# Shaping a nanobody against an Actinophytocola DUF3558 protein

How does a binder cover a surface where nonpolar side chains lie among both acids and arginines? That is the problem posed by this site, built from strands and loops of a DUF3558 domain-containing protein from Actinophytocola. All structures and outcomes here are computed, so each verdict reflects a modelled interface and not an experiment.

Target, possibly one domain of the protein: MTRRIGILLPLLFITTAGCTSVSAGQPRPGASESPSPDEQTSTSVSAPPARPRDIRLDDVDPCTLLPQADFAGYGLDKPGERSSDDNGASTCAWYGDLGAMDANLVTHEGVEAREGRLLQIGPADPIDGFPAYTGTLPGDDMVCFIAVDVADGQYLDVQVRLYSLPAGVDSVCDYAHQFASSIMSTLVKR

Starting nanobody: QVQLQESGGGLVQAGGSLRLSCAASGRTIRDYSMGWFRQAPGKEREFVAAISWNGGSTYDADSVKGRFAISRDNAKNTVYLQMNSLKPEDTAVYYCAASLFDGPKKNEIWYDYWGQGTQVTVSS

The two are predicted to dock like this:
């Protein structure tokens, strides 16, 4: 059964800037004709977190995003395996003694379209200031997905399955978040 | 928990065709990426073909590329493997598998549920 991703950050639109020019008491001409940041003052819930900038994933080889020097820290000793799909998403998958992980560069939809299907979707700590979301499976604590909102119409999707947790790691989602952070640290330098 | 049952195997002459079916129950295959694997006697199980959960991508092993095609029919809750131009080296037990992960997957680690297998024998 396909599940719709419930991105639970409500998008409440609070009032728009003054379209009124006018008269008594308030200076409007010139500077006041343009909407200002003040017209976004919140009268309800906070706006969703903004990205620090856009990182486009077009023409990026996902297998370049985990530096070779980091492989040992993730228990990896073989190159990543590249693939792509008809939607334009490029994937790199790495396999090691601890399990498997991949980085999927989605270029045909934004993070708001990430459907969980069987996953329970929730917020995650931001990565390099970019909004992030976790996907978990009820009853399976060795699988985790991390989605990172990197640009309009695009996102990074990390998928992890482990056989066991390495020493010092408390959960598969902590591991997946760390892996997504490694990928993002390379992406932000581009 | 999805349960998978393969059918359509049998004995066929080299150069012939077969279509394998993988019927699912317990859950809809719309939630899963699907794959076919095979195991010949005395060999490790190997990847054959995979299809993404939404049907948007397929991936075929080099040894079957151009001869085999995976497809899915979500309304019938069934995955197919069309096998053409069969060779004696295609003789194996063929397994259907379902993955919780997105995209077509080549490695067994991504597959959570497996069928019991169906025998395909290609005579020369």
């Amino acid at each position: 059964m396909t599940r719709r991703i419930g991105i639970l950050l409500p998008l409440l639109f609070i009032t728009t800037a003054g379209c009124t020019s006018v008269s008594a008491g308030q200076p409007r001409p010139g500077a006041s004709e343009s909407p200002s940041p003040d017209e976004q003052t919140s009268t309800s819930v906070s706006a969703p977190p903004a990205r620090p900038r856009d990182i486009r994933l077009d023409d990026v080889d996902p297998c370049t995003l985990l530096p070779q020097a980091d492989f040992a820290g993730y228990g990896l000793d073989k190159p990543g395996e590249r693939s792509s799909d008809d939607n334009g998403a490029s994937t790199c998958a790495w396999y090691g003694d601890l399990g498997a992980m991949d980085a999927n560069l989605v270029t045909h939809e934004g993070v708001e379209a990430r459907e969980g299907r069987l996953l329970q979707i929730g917020p995650a700590d931001p990565i390099d200031g970019f909004p992030a979301y976790t996907g978990t499976l009820p009853g399976d604590d060795m699988v985790c997905f991390i989605a990172v909102d990197v640009a309009d119409g695009q996102y990074l999707d990390v998928q992890v399955r482990l056989y066991s947790l390495p020493a010092g790691v408390d959960s598969v989602c902590d591991y997946a978040h760390q892996f997504a952070s490694s990928i993002m640290s390379t992406l932000v330098k581009r | 928990q999805v349960q998978l049952q393969e059918s359509g195997g049998g004995l066929v002459q080299a150069g012939g065709s077969l279509r394998l079916s993988c019927a699912a129950s317990g859950r809809t295959i719309r939630d899963y990426s699907m794959g076919w694997f095979r195991q010949a006697p005395g060999k490790e199980r190997e990847f054959v073909a995979a299809i993404s959960w939404n049907g948007g991508s397929t991936y075929d092993a080099d040894s079957v590329k151009g001869r085999f095609a995976i497809s899915r029919d979500n309304a019938k809750n069934t995955v197919y493997l069309q096998m053409n131009s069969l060779k004696p080296e295609d003789t194996a037990v063929y397994y259907c598998a379902a993955s919780l992960f997105d995209g077509p997957k080549k490695n067994e680690i991504w597959y959570d549920y497996w069928g019991q297998g169906t025998q395909v024998t290609v005579s020369s």

Residues are numbered sequentially along each chain, without an antibody numbering scheme. Each round mutates the running best and is compared with it.

## CDR3 against the target's strands

Round 1: what does Trp110→Ser do in CDR3?

Result: Predicted affinity decreases sharply. The tryptophan hydrogen-bonds to target Tyr95 and lies against Tyr95, Ala100, Met101 and Asp102. With serine there is no reliable binding pose, probably because so small a side chain cannot cover this patch.

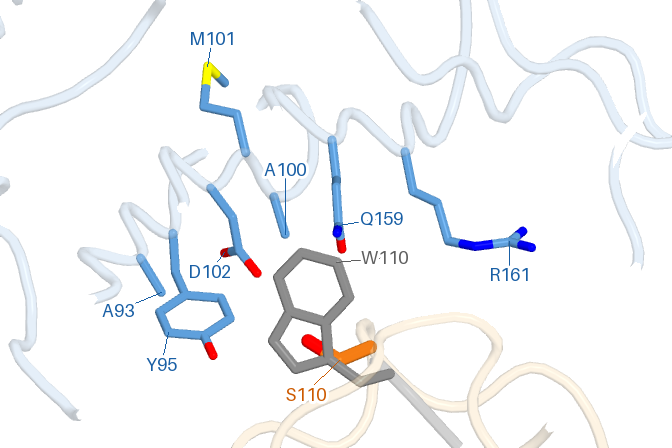
Trp110→Ser near target Tyr95, Ala100, Met101 and Asp102, with the old side chain gray, the new one orange and target residues blue. Dashes in these pictures mark polar contacts in a single prediction; the discussion ignores those that don't recur across predictions.

Round 2: how does Trp110→Arg fare alongside Arg27→Ile in CDR1 and Gly56→Arg in CDR2?

Result: The calculation strongly disfavors them. Arg110 pairs with target Asp102 and hydrogen-bonds to Gln159, but gives up Met101 and the Tyr95 hydrogen bond. Ile27 meets target Leu118, while Arg56 only grazes Asp86. The binder shifts, pulling its Phe101 off target Val143 and Arg161. The new salt bridge apparently cannot offset these losses.

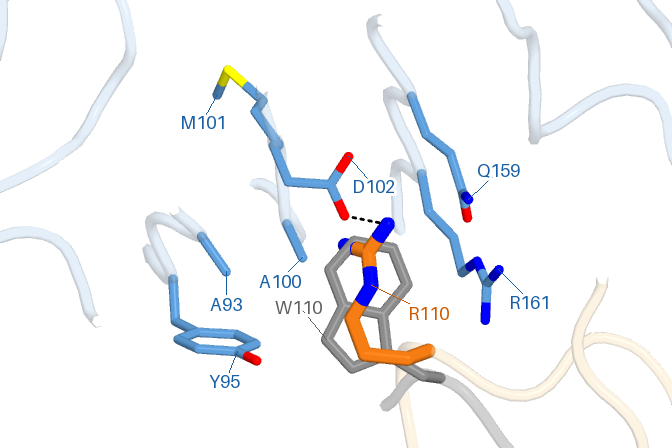
Trp110→Arg with target Tyr95, Ala100, Asp102 and Gln159.

Round 3: what about the neighboring Tyr111→His?

Result: It ranks far lower. The tyrosine only brushes target Arg161, yet histidine leaves the pose uncertain. The contacts do not explain this.

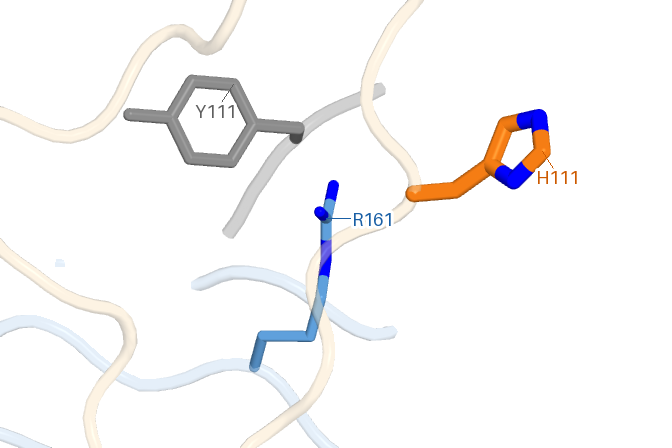
Tyr111→His, laid onto the earlier pose, beside target Arg161.

Round 4: what follows from Asn107→Arg in CDR3?

Result: Predicted affinity increases, and this becomes the running best. Arginine keeps the asparagine's packing against target Tyr95 and adds a salt bridge to Glu81. Its length and charge seem to suit an aromatic ring with an acid nearby.

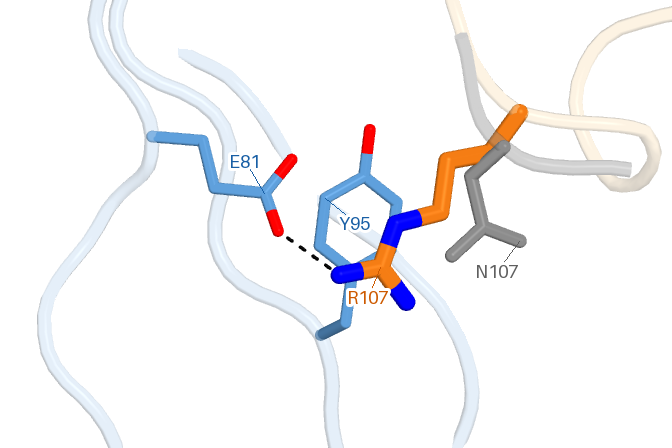
Asn107→Arg with target Glu81 and Tyr95.

## Charged and nonpolar contacts across the loops

Round 5: how do Arg27→Gln, Asp102→Ser and Arg107→Asn act together?

Result: They are predicted to be deleterious. Binder position 102 loses salt bridges to target Arg114 and Arg117, position 107 loses its bridge to Glu81, and Gln27 makes no lasting contact. The pose also shifts. Undoing the previous gain probably contributes, so the serine cannot be judged separately.

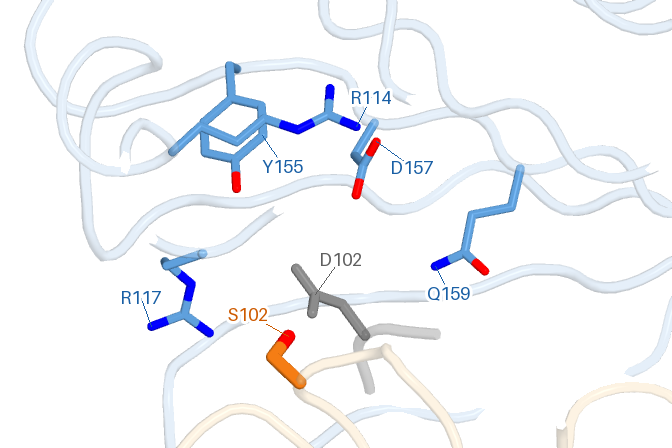
Asp102→Ser with target Arg114, Arg117, Asp157 and Gln159.

Round 6: what happens with Trp53→Glu and Tyr59→Ser in CDR2, plus Arg107→Ser?

Result: This design ranks lower. Position 53 stops packing against target Arg117, and position 59 loses a faint contact with Ser83. Ser107 still touches target Tyr95 but cannot form the Glu81 salt bridge, a plausible part of the cost.

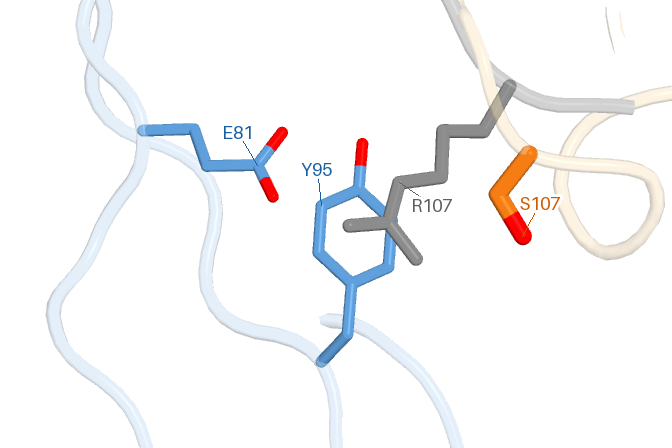
Arg107→Ser with target Glu81 and Tyr95.

Round 7: what is the effect of Asp31→Leu in CDR1 with Trp53→Arg and Ile109→Asp?

Result: They are predicted to destabilize the complex greatly, and no dependable pose emerges. Beforehand, Asp31 rests on target Leu118, Trp53 on Arg117, and Ile109 among Tyr95, Gly99, Ala100, Arg161 and Tyr163. Burying an acid in that largely nonpolar niche may be costly, as may placing Arg53 near another arginine.

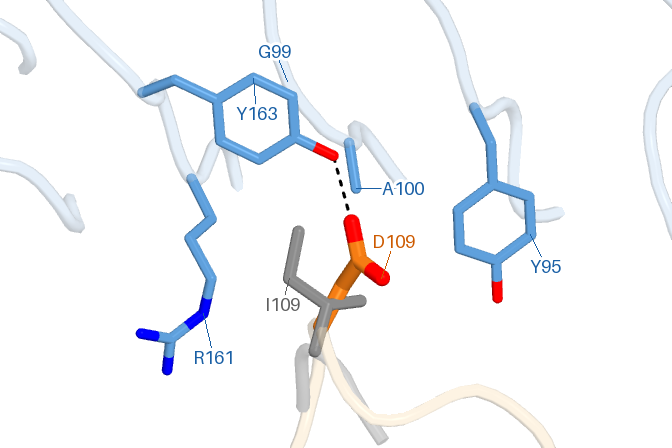
Ile109→Asp among target Tyr95, Gly99, Ala100, Arg161 and Tyr163.

Round 8: what does Asp102→Glu do by itself?

Result: It is predicted to be neutral, so the running best stays. Glutamate keeps the salt bridges to target Arg114 and Arg117 and the backbone hydrogen bond to Gln159. Its close approach to the like-charged target Asp157 disappears, without evident benefit.

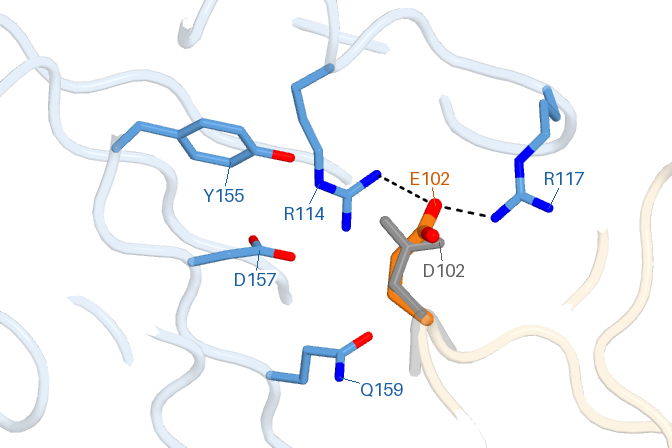
Asp102→Glu with target Arg114, Arg117, Asp157 and Gln159.

Round 9: how do Ser57→Arg, Phe101→Tyr and Ile109→Thr fare?

Result: Predicted affinity decreases steeply. Arg57 loses the serine's hydrogen bond to target Asp85. In a shifted pose, Tyr101 keeps target Phe145 and Gln159 but loses Val143 and Arg161, while Thr109 retains only its backbone bond to Arg161. Two nonpolar contacts turn more polar at once, and either could be responsible.

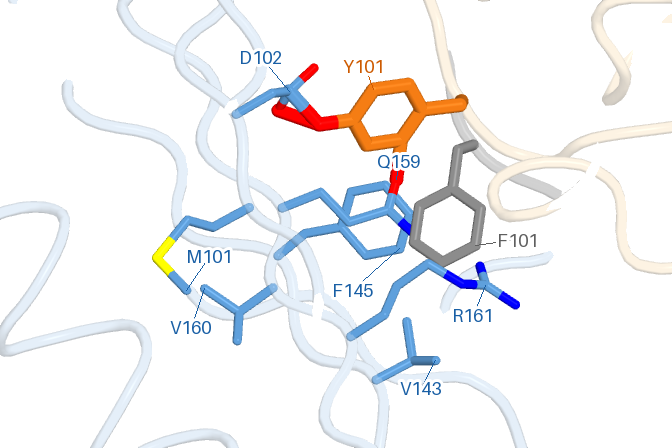
Phe101→Tyr with target Val143, Phe145, Gln159 and Arg161.

Round 10: and Phe101→Tyr with Tyr59→Phe and Asp102→Glu?

Result: The combination ranks much lower. The binder docks differently, with Tyr101 hydrogen-bonding to target Thr91 and Asn104, and Glu102 near the target acids Asp85 and Glu109. Phe59 still just skims target Ser83. Since glutamate alone is neutral, suspicion falls on the added hydroxyl at 101, though it is never tested alone.

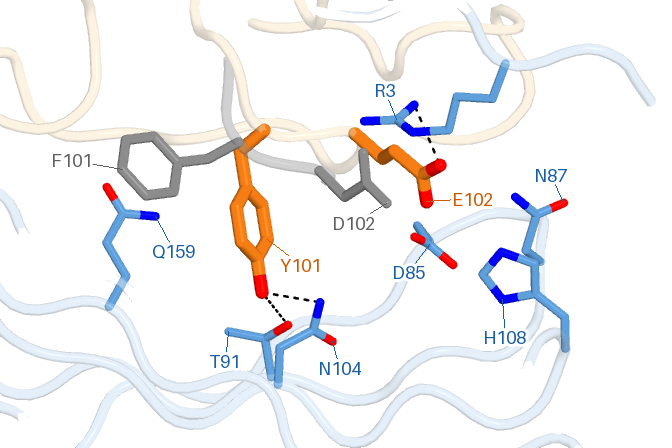
Phe101→Tyr and Asp102→Glu near target Asp85, Thr91 and Asn104, with the old binder laid onto the new pose.

Round 11: what comes of Leu100→Tyr, Lys105→Arg and Lys106→Phe, all in CDR3?

Result: The ranking is essentially unchanged. Tyr100 covers target Leu118 and Leu137 as leucine does, adding a backbone hydrogen bond to Arg117. Arg105 keeps the bridge to target Asp102 and bonds to Gln159, and Phe106 settles against Ser83. The extra contacts bring no net predicted gain.

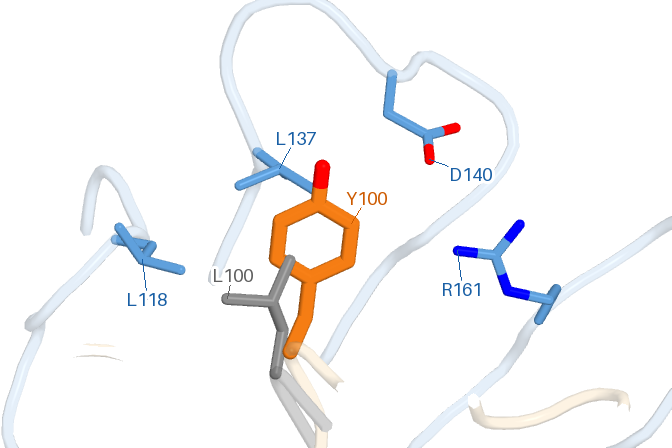
Leu100→Tyr with target Leu118 and Leu137.

Round 12: what about Lys105→Asn, Arg107→Lys and Trp110→Leu?

Result: These are heavily disfavored by the calculation, which finds no convincing pose. The original residues bridge to target Asp102 and Glu81 and cover the Tyr95 patch. Leucine lacks tryptophan's broad ring and hydrogen-bond donor, a likely factor given round 1.

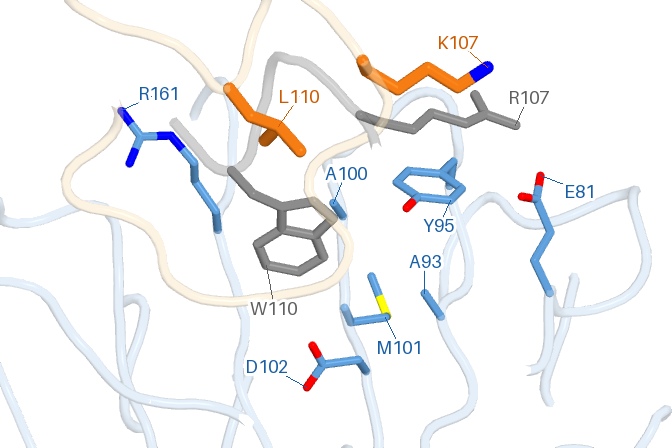
Trp110→Leu and Arg107→Lys with target Glu81, Tyr95, Met101 and Asp102.

Round 13: how does Phe101→Trp fare with Arg27→Met and Ser57→Thr?

Result: Predicted affinity decreases. Thr57 hydrogen-bonds to target Asp86, and Met27 has no stable partner. Trp101 reaches target Asn104 and Asp157 but leaves Val143 and Arg161 as the pose moves. Like tyrosine, it may fit this spot less well than the smaller phenylalanine.

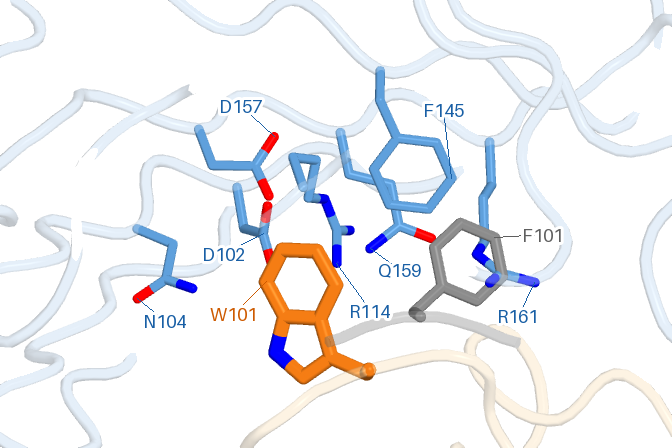
Phe101→Trp with target Asn104, Phe145, Asp157 and Arg161.

## Around the target's Leu118 and Arg161

Round 14: what do Asn54→Arg in CDR2, Leu100→Tyr and Asp112→Thr in CDR3 do?

Result: Together they are predicted to be neutral. Arg54 gains a salt bridge to target Glu109, and Tyr100 again covers Leu118 and Leu137. Thr112 trades a salt bridge with target Arg161 for a hydrogen bond and sheds a like-charge encounter with Asp140. Binder Ile109 stops packing on Arg161, so gains and losses may cancel.

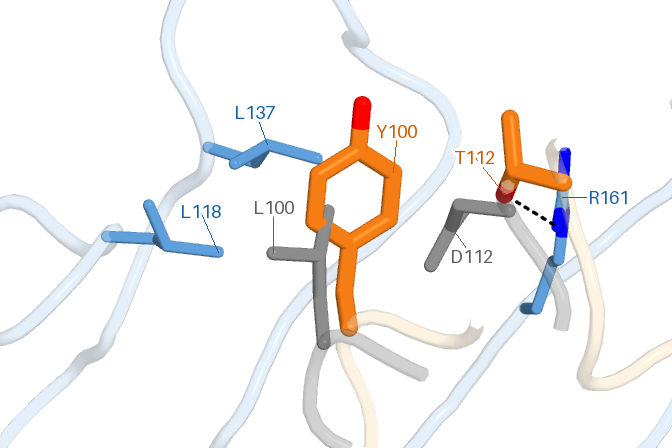
Leu100→Tyr and Asp112→Thr with target Leu118, Leu137 and Arg161.

Round 15: and Leu100→Tyr with Tyr32→Ser in CDR1 and Arg107→Lys?

Result: This set is predicted to be strongly deleterious, leaving no trustworthy pose. Tyr100 appears in two neutral designs, which points toward the other mutations. Serine removes a ring from target Leu118, and lysine may not reproduce arginine's fit against Glu81 and Tyr95.

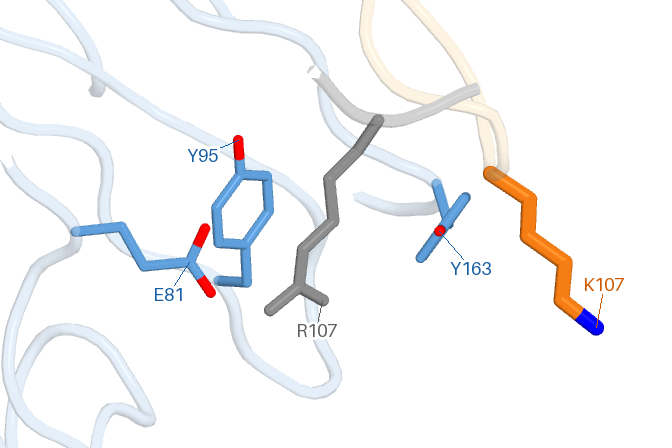
Arg107→Lys, laid onto the earlier pose, with target Glu81 and Tyr95.

Round 16: what follows from Leu100→Val, Asp102→Glu and Asp112→Asn?

Result: The calculation favors them, and all three enter the running best. Val100 keeps target Leu118 and Leu137 and gains a backbone bond to Arg117, while Glu102 retains both arginine bridges. Asn112 gives up its bridge to target Arg161 but no longer sets a negative charge beside Asp140. Binder Tyr111 gains a backbone bond to Arg161. Less repulsion may help, though no single mutation can be credited.

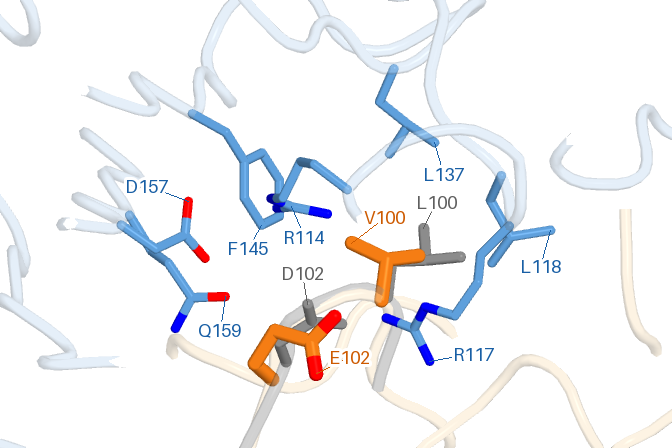
Asp102→Glu and Leu100→Val with target Arg114, Arg117, Leu118 and Leu137.

Round 17: what does Tyr111→Phe do?

Result: Predicted affinity falls markedly, and the pose becomes uncertain. Tyrosine bonds to target Arg161 through its backbone, which phenylalanine shares, so that contact offers no explanation. Both histidine and phenylalanine lack the hydroxyl, which might support the loop's shape.

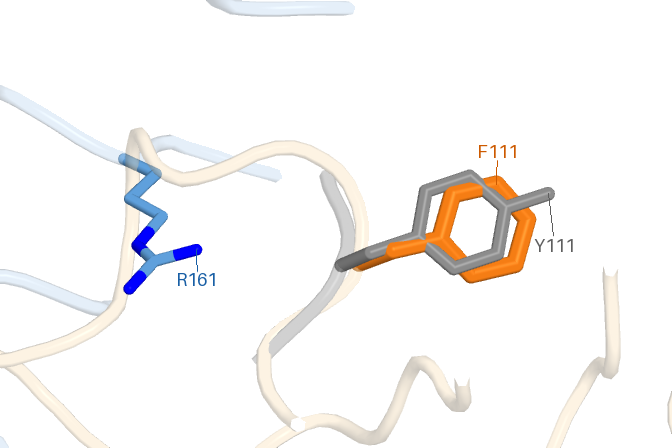
Tyr111→Phe, laid onto the earlier pose, beside target Arg161.

Round 18: how do Ser33→Asn in CDR1, Glu102→Ser and Lys105→Tyr fare?

Result: They are predicted to stabilize the complex, giving a new running best. Ser102 exchanges the arginine salt bridges for hydrogen bonds to target Asn104 and Gln159. Tyr105 hydrogen-bonds to target Asp102 in place of lysine's salt bridge, and position 33 stays out of steady contact. Neutral polar groups appear to suit this mixed-charge area, at least in combination.

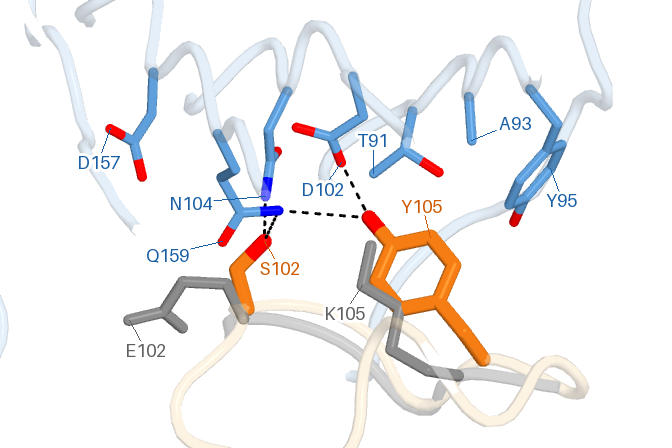
Glu102→Ser and Lys105→Tyr with target Asp102, Asn104 and Gln159.

## What the target wants from a binder

The best design overall comes from round 18. It ranks far higher than the start and has a confidently predicted interface, carrying Ser33→Asn, Leu100→Val, Asp102→Ser, Lys105→Tyr, Asn107→Arg and Asp112→Asn.

Its sequence: QVQLQESGGGLVQAGGSLRLSCAASGRTIRDYNMGWFRQAPGKEREFVAAISWNGGSTYDADSVKGRFAISRDNAKNTVYLQMNSLKPEDTAVYYCAASVFSGPYKREIWYNYWGQGTQVTVSS

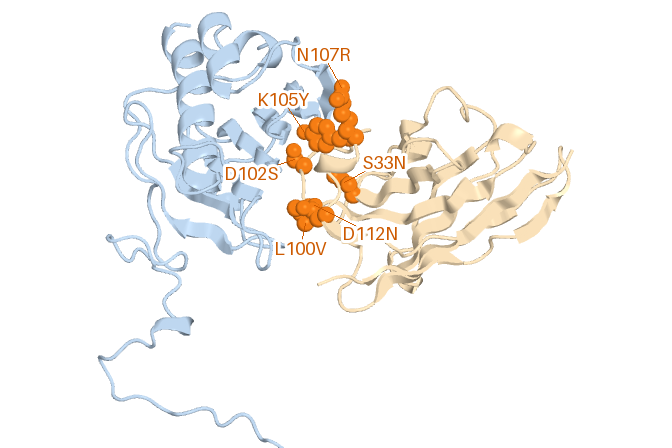
The whole final complex, with the target pale blue, the binder pale orange and side chains that differ from the start as orange spheres.

The predictions favor an interface carried by CDR3. Binder Trp110 and Ile109 supply nonpolar bulk around target Tyr95 and Ala100, and Phe101 covers target Val143 and Phe145. Arg107 spans target Tyr95 and Glu81, and is the only improvement traced to a single mutation. Position 111 favors tyrosine, for reasons the contacts leave open.

Binder position 100 accepts several hydrophobic side chains against target Leu118 and Leu137, flanked by Tyr32 on Leu118 and Trp53 on Arg117. Positions 102, 105 and 112 can all be uncharged and polar in the right combination.

The calculations argue against replacing binder Trp110 or Tyr111. Less firmly, since these mutations come in groups, they discourage larger rings at 101, polar residues at 109 and swapping out Arg107. Above all, they disfavor gaining a salt bridge at the expense of the aromatic packing.